# Sequence changes in a nanobody against a LysR family regulator

The target is a LysR family transcriptional regulator from Comamonas thiooxydans.

Target sequence: MSKIDRVLRSNLKLRHLQLLVALDQFRHLGRAAEFLAVTQPAVSKTLAEVERMLGMVLFERSTRGTEPTAAGVSMVRFARSVLAGFERTRDEMAAEASGARGRTTKKQVRMQKSP

Starting nanobody, numbered sequentially along the chain: QVQLQESGGGLVQAGGSLRLSCAASERISGPWVVGWFRQGPGKEREFAAAIDLFLERIYYADSVKGRFTISRDNDKNTVYLQMNSLKPDDTAVYYCAAFRYSLSKSPYSPESYDYWGQGTQVTVSS

Structure prediction before any mutation:
């Protein structure tokens, strides 16, 4: 099974994607745990679960801390994209539910596609 | 506790440029979202631009796209709003605001922002 097939078939959740982005941001299990408001052992366990579901090592320990592998870099990029898409969709749905008269709700929540 | 201070406002002729700065009283570390809002005479406060430092994304209101550019310094202590091709309709008090990234919050919604600056006046003469 290809890694793309594993991603499509895995039971990944938004919390898992947040964990990957936090690990890349902080490069430190303890700091990522602090941001996520969970314990460091919980971060380690969740990372192991994500890696098991994907069949890939995403982060490795080194003398300099926690570093992403090549697969980790790709997955973090994917995670950021999915999280941004979730936020965009939620904002669009919230604006629609408000029943605001007019175009401003869609323009107000429209995500910029630039950098 | 973070305190925000805007600077760089002033009077400028239409077509001109200004750069606003938003400086934090303490280091803004970690995954913050920083935004700029503006309130013109007799108008409601409206979103102008934001930078999401967790997702690494930039957002603009349609009314400012192509004219305004949001950026930050390398030390992440100051966020800038470069405003080019200014119009009289851009006349407003500009507010800097910030919140820590959360899935439950939106860069577009002023309700999401926990910290606000005092505002800086921008006046664009016709």
């Amino acid at each position: 099974m290809s890694k793309i097939d594993r991603v499509l078939r895995s039971n990944l959740k938004l919390r898992h994607l947040q964990l990957l982005v936090a690990l890349d941001q902080f490069r430190h299990l303890g700091r990522a745990a602090e941001f996520l408001a969970v314990t460091q052992p919980a971060v380690s366990k969740t990372l192991a679960e994500v890696e098991r579901m994907l069949g890939m090592v995403l982060f490795e320990r080194s003398t300099r801390g926690t570093e992403p592998t090549a697969a980790g870099v790709s997955m973090v990029r994917f995670a950021r994209s999915v999280l941004a898409g979730f936020e965009r969709t939620r904002d669009e749905m919230a604006a629609e539910a408000s029943g605001a008269r007019g175009r401003t709700t869609k323009k107000q929540v429209r995500m910029q596609k630039s950098p | 506790q973070v305190q925000l201070q805007e600077s760089g406002g002033g009077l400028v002729q239409a077509g001109g440029s200004l750069r606003l700065s938003c400086a934090a009283s303490e280091r803004i570390s970690g995954p913050w979202v920083v935004g700029w809002f503006r309130q013109g005479p007799g108008k409601e406060r409206e979103f102008a631009a934001a930078i999401d430092l967790f997702l690494e994304r930039i957002y603009y209101a349609d009314s400012v796209k192509g004219r305004f550019t949001i950026s930050r310094d390398n030390d992440k202590n100051t966020v800038y709003l470069q405003m080019n091709s200014l119009k009289p309709d851009d006349t407003a008090v500009y507010y800097c605001a910030a919140f820590r990234y959360s899935l439950s919050k939106s860069p577009y919604s002023p309700e999401s922002y926990d910290y606000w600056g005092q505002g800086t006046q921008v006046t664009v003469s016709s």

All structures here are predicted, and every statement about binding is computed from them rather than measured.

Mutant 1 is P31I/P107V. Pro31 in the nanobody's CDR1 rests against target Phe26 and Phe35, while Pro107 in CDR3 has no lasting contact. The modelled interaction gets stronger, and this mutant becomes the parent sequence. Ile31 keeps both aromatic partners, Val107 stays free, and a shift in pose brings nanobody Phe54 against target Gln18. Isoleucine may suit the aromatic patch, or removing prolines may let the loops settle, but the two changes cannot be judged separately.

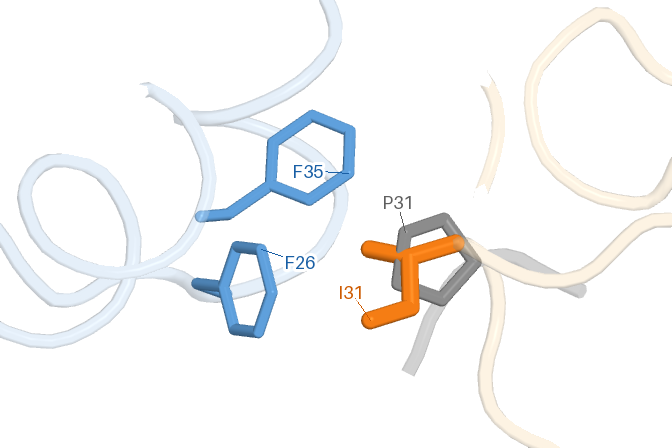
P31I beside target Phe26 and Phe35, with the old side chain in gray, the new one in orange and target residues in blue. Only one of the repeated predictions is pictured each time, with dashes for its possible hydrogen bonds; the description keeps to bonds found in a majority of the models.

Mutant 2, F54E/I58V, alters CDR2. Phe54 lies against target Gln18, Val21, Ala22, Gln25 and Phe35, and its backbone hydrogen-bonds to Arg80. Ile58 touches target Val109. Predicted affinity falls sharply, so the parent sequence stays. No reliable binding pose emerges. Placing a carboxylate in a largely nonpolar site is probably costly, although the shorter side chain at 58 may contribute.

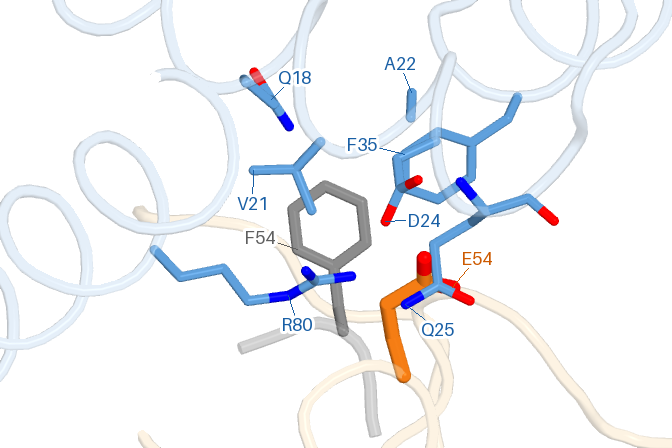
F54E laid onto the parent pose, among target Gln18, Val21, Ala22, Gln25 and Phe35.

Mutant 3 carries Y101W alone. In CDR3, Tyr101 contacts target Gln18, Phe35 and Glu87 and forms a hydrogen bond with the last. The change is predicted to improve binding and joins the parent sequence. Trp101 retains the Gln18 contact and the hydrogen bond but no longer packs against Phe35 or Glu87. As the pose adjusts, nanobody Leu103 reaches target Leu14 and Phe54 leaves Gln18. The larger ring may help by reseating CDR3 against a nonpolar surface.

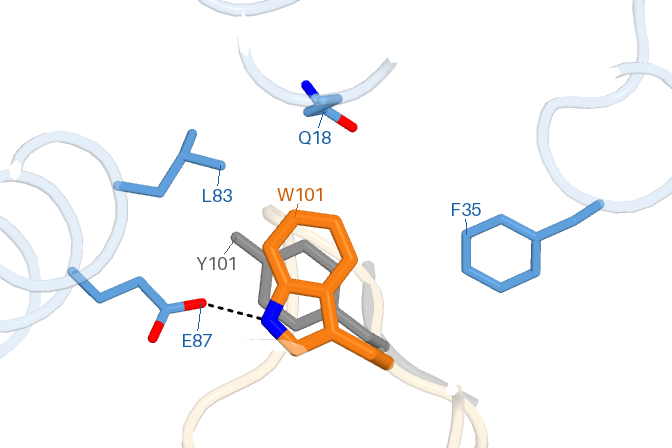
Y101W with target Gln18, Phe35, Leu83 and Glu87.

Mutant 4 is G30E/S104P. The backbone of Gly30 in CDR1 hydrogen-bonds to target Gln25, and Ser104 in CDR3 only grazes target Arg90. The pair is predicted to be very harmful and is dropped. The complex cannot be modelled with confidence. Glutamate allows fewer backbone shapes than glycine, and proline is more restrictive than serine, so either loop could be distorted.

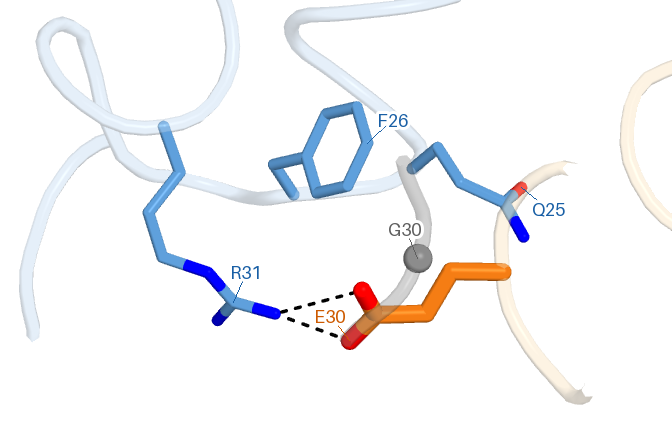
G30E near target Gln25, Phe26 and Arg31.

Mutant 5 combines D52N/S102G. Asp52 in CDR2 sits near the like charge of target Glu87, which Ser102 in CDR3 touches lightly. The modelled interaction gets much weaker, and the parent sequence is kept. Asn52 only brushes Glu87, and Gly102 has no stable partner. Nanobody Arg57 gains a salt bridge to Glu87 and Tyr59 gains packing and a hydrogen bond there, while Leu55 leaves target Arg80. These mostly favorable contacts do not explain the result.

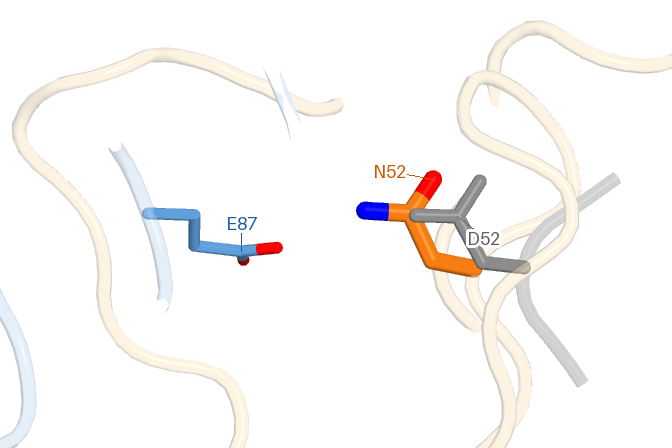
D52N next to target Glu87.

Mutant 6 is F54L/S104G. Nanobody Phe54 now rests on target Val21, Ala22, Gln25 and Phe35, with its backbone bonded to Arg80, and Ser104 skims target Arg90. These changes are predicted to impair binding severely, and neither is retained. There is no dependable pose to inspect. Leucine is nonpolar but may not fill the site as a flat ring does, and glycine could also loosen CDR3.

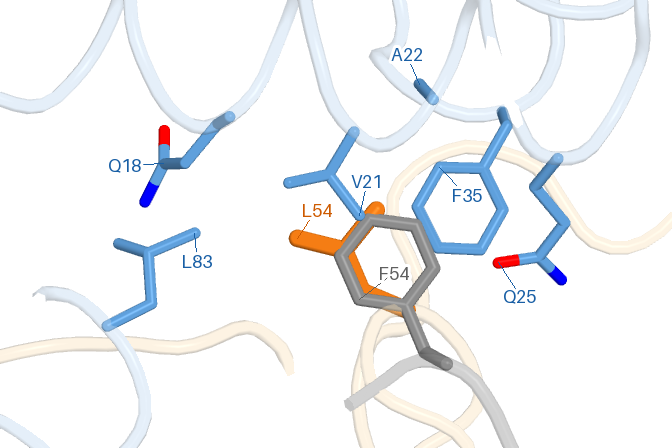
F54L among target Gln18, Val21, Ala22, Gln25, Phe35 and Leu83.

Mutant 7, E56W/L103K, changes two loops. Glu56 in CDR2 lies along target Arg80 and forms a salt bridge with it. Leu103 in CDR3 contacts target Leu14, Gln18 and Phe86, and its backbone hydrogen-bonds to Arg90. Predicted affinity falls steeply, leaving the parent sequence in place. The model finds no convincing pose. Lysine plausibly suffers in the nonpolar site that leucine occupied, though the bulk of Trp56 may also interfere.

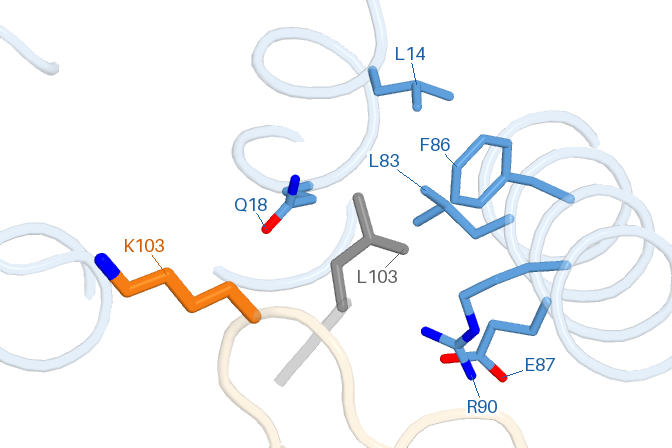
L103K laid onto the parent pose, near target Leu14, Gln18, Phe86 and Arg90.

Mutant 8 is F54W/L103I. Nanobody Phe54 covers the target patch around Val21 and Phe35, and Leu103 covers the one around Leu14 and Phe86. The modelled interaction becomes far weaker, and the mutant is set aside. Its placement on the target is uncertain. Both replacements are hydrophobic, which suggests that shape matters at one or both sites: tryptophan is larger than phenylalanine, and isoleucine branches closer to the backbone than leucine.

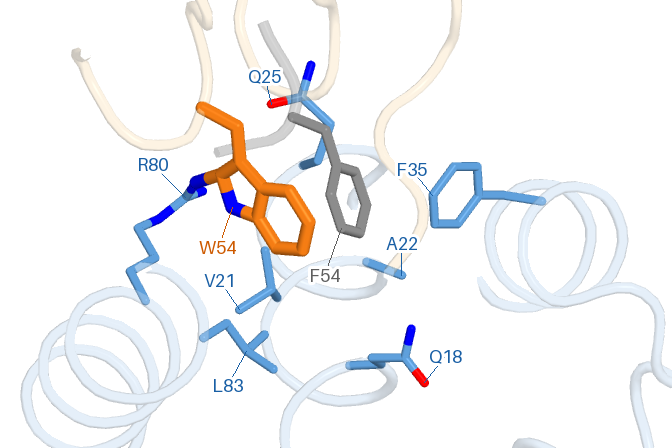
F54W among target Gln18, Val21, Ala22, Gln25, Phe35 and Arg80.

Mutant 9 has the single change S102G, at a CDR3 residue that makes only slight contact with target Glu87. It is predicted to be very harmful, so serine stays. No well-defined complex results. So light a contact cannot readily account for this, and glycine may instead make the loop too flexible between Trp101 and Leu103. The same change could be enough to explain mutant 5.

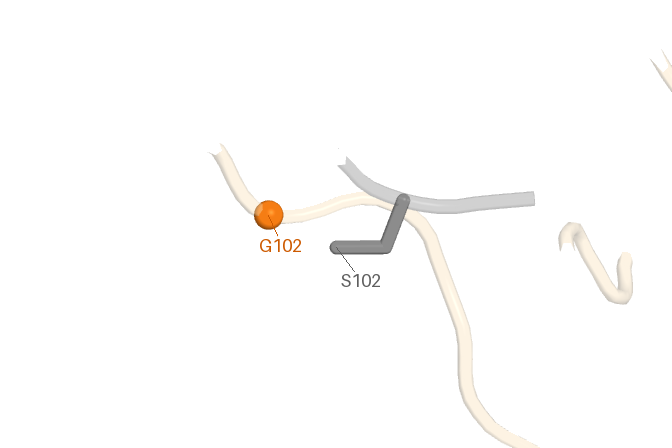
S102G, with no target residue close enough to be drawn.

Mutant 10 is L53I/V107I. The backbone of Leu53 in CDR2 hydrogen-bonds to target Gln25, while Val107 in CDR3 has no regular partner. Predicted affinity falls, and the parent sequence is unchanged. In a shifted pose, Ile53 touches target Met111 and Ile107 remains free. Nanobody residues 53 and 30 both lose their backbone hydrogen bonds to Gln25, which may be a cost that the new contact does not repay.

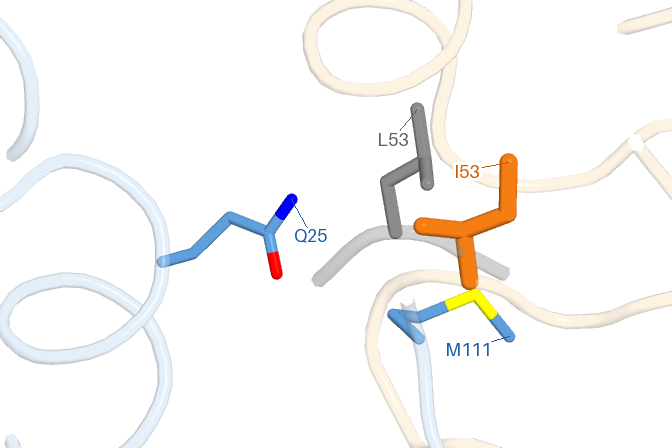
L53I with target Gln25 and Met111.

Mutant 11 pairs D52T/S106A. Asp52 in CDR2 is close to the negative charge of target Glu87, and Ser106 in CDR3 hydrogen-bonds to target Asp91. Together they are predicted to impair binding greatly and are discarded. The predicted pose is unreliable. Alanine lacks the hydroxyl for that hydrogen bond, and Asp52 might help shape its own loop despite the nearby charge, but neither explanation is tested alone.

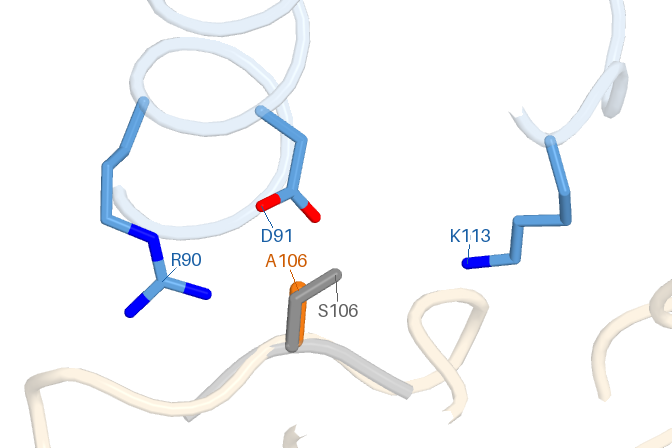
S106A laid onto the parent pose, near target Arg90, Asp91 and Lys113.

Mutant 12 is L55P. Leu55 in CDR2 lies against Arg80, Leu83 and Ala84 on a target helix. The modelled interaction gets much weaker, so leucine is retained. No credible pose is found. Proline offers less nonpolar reach, removes a backbone NH and constrains the turn beside Phe54, so both packing and loop shape probably suffer.

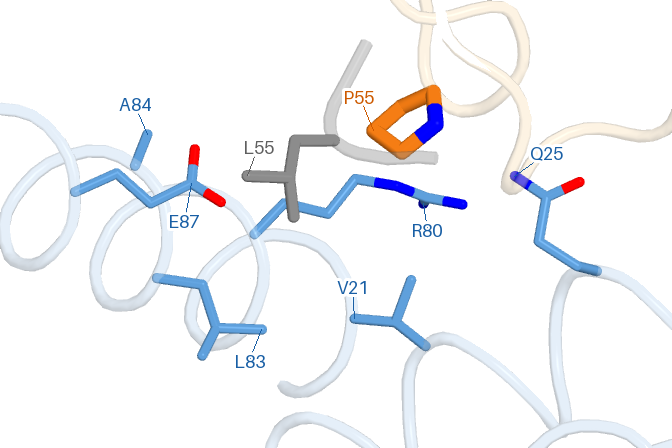
L55P laid onto the parent pose, near target Arg80, Leu83 and Ala84.

Mutant 13, W101H/K105Y, alters CDR3. Trp101 contacts target Gln18 and hydrogen-bonds to Glu87, while the backbone of Lys105 hydrogen-bonds to target Arg90. Predicted affinity falls a long way, and the parent sequence stands. The model cannot place this mutant with confidence. Histidine's smaller, more polar ring may fill the site poorly, although tyrosine at 105 could also disturb the loop.

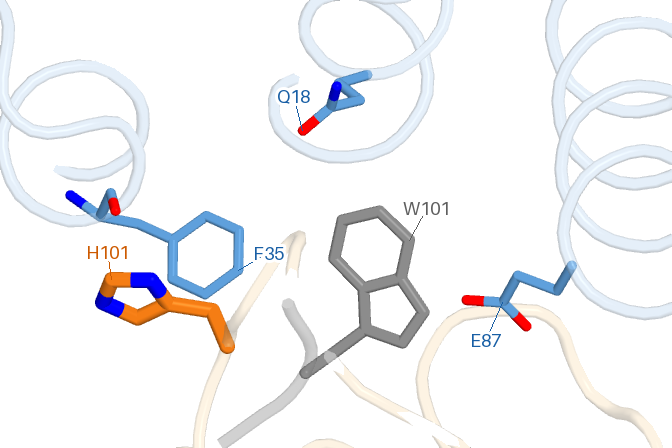
W101H laid onto the parent pose, beside target Gln18, Phe35 and Glu87.

Mutant 14 is E56R/R57S. In CDR2, Glu56 packs against target Arg80 and forms a salt bridge with it, and Arg57 touches target Ala84. The pair is predicted to be helpful, making this the new parent sequence. Arg56 still lies against Arg80 despite their like charges, and Ser57 only grazes Ala84 and Arg88. The pose shifts so that the backbone of nanobody Ile58 hydrogen-bonds to target Arg88, and Tyr59 packs against Glu87 and Arg88. Nanobody Asp52 is no longer close to Glu87, while Gly30 and Leu53 lose their bonds to target Gln25. A smaller residue at 57 may let this strand approach the helix, but neither change is isolated. The salt bridge and the Gln25 bonds appear dispensable in this pose.

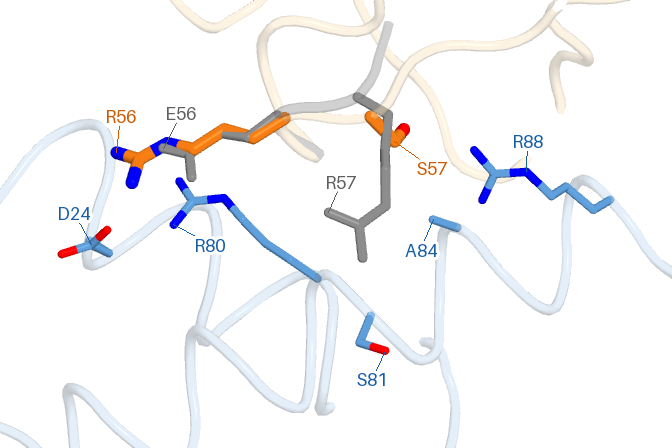
E56R/R57S with target Asp24, Arg80, Ser81, Ala84 and Arg88.

Mutant 15 is Y59F/W101F. Tyr59 in CDR2 rests on target Glu87 and Arg88, and Trp101 in CDR3 now rests on target Gln18 and Phe35. The modelled interaction gets weaker, so neither change is kept. Both phenylalanines keep the same partners, but the pose moves and nanobody Leu55 loses target Arg80. A smaller ring at 101, or a missing hydroxyl beside charged residues at 59, may worsen the fit.

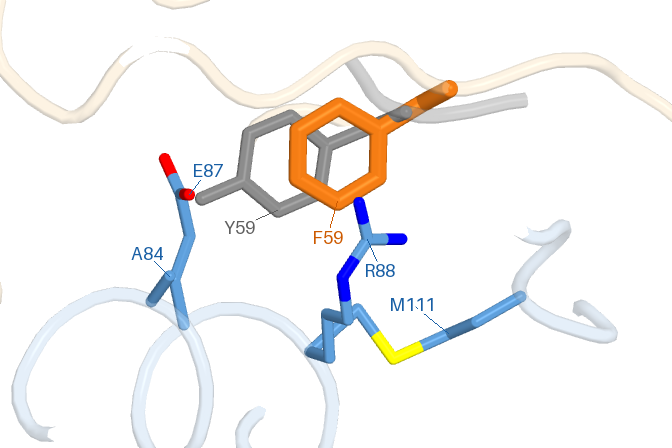
Y59F near target Ala84, Glu87, Arg88 and Met111.

The best design is mutant 14, which carries P31I/E56R/R57S/Y101W/P107V. It has a confidently modelled interface and is predicted to bind far better than the starting nanobody.

Final sequence: QVQLQESGGGLVQAGGSLRLSCAASERISGIWVVGWFRQGPGKEREFAAAIDLFLRSIYYADSVKGRFTISRDNDKNTVYLQMNSLKPDDTAVYYCAAFRWSLSKSVYSPESYDYWGQGTQVTVSS

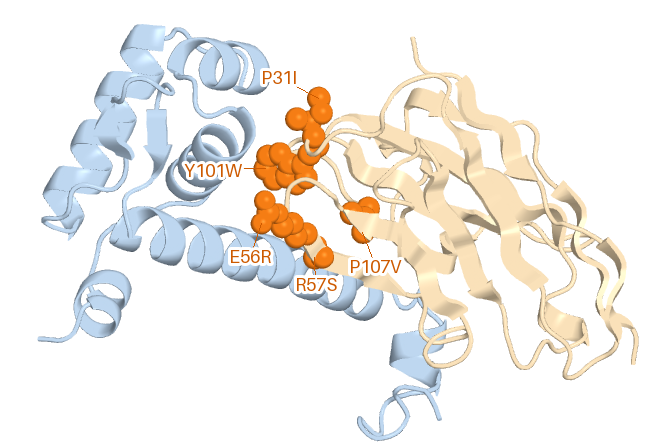
The final complex, with the target in pale blue, the nanobody in pale orange and the side chains that differ from the start as orange spheres.

The predictions favor a binder that covers the target's helices with well-fitted nonpolar side chains. Nanobody Ile31 meets target Phe26 and Phe35, Phe54 fills the site around Val21, Ala22, Gln25 and Phe35, and Leu55 lies across Arg80, Leu83 and Ala84. In CDR3, a large aromatic at 101, best tryptophan, covers target Gln18 and Phe35, and Leu103 reaches Leu14.

The charged stretch of the target is met largely through hydrogen bonds and packing. Target Arg80, Arg88 and Arg90 bond to the nanobody backbone at 54, 58 and 105. Target Glu87 bonds to the binder's Ser106 and the backbone of Val107, and is flanked by Tyr59 and Tyr108. Arg56 with a small Ser57 is favored as a pair.

The clearest changes to avoid are proline at 55 and glycine at 102, each predicted to be very harmful alone. Paired changes also argue, less directly, against charge or altered shape at 54 and 103, smaller rings at 101, and replacing Gly30, Asp52, Ser104 or Ser106.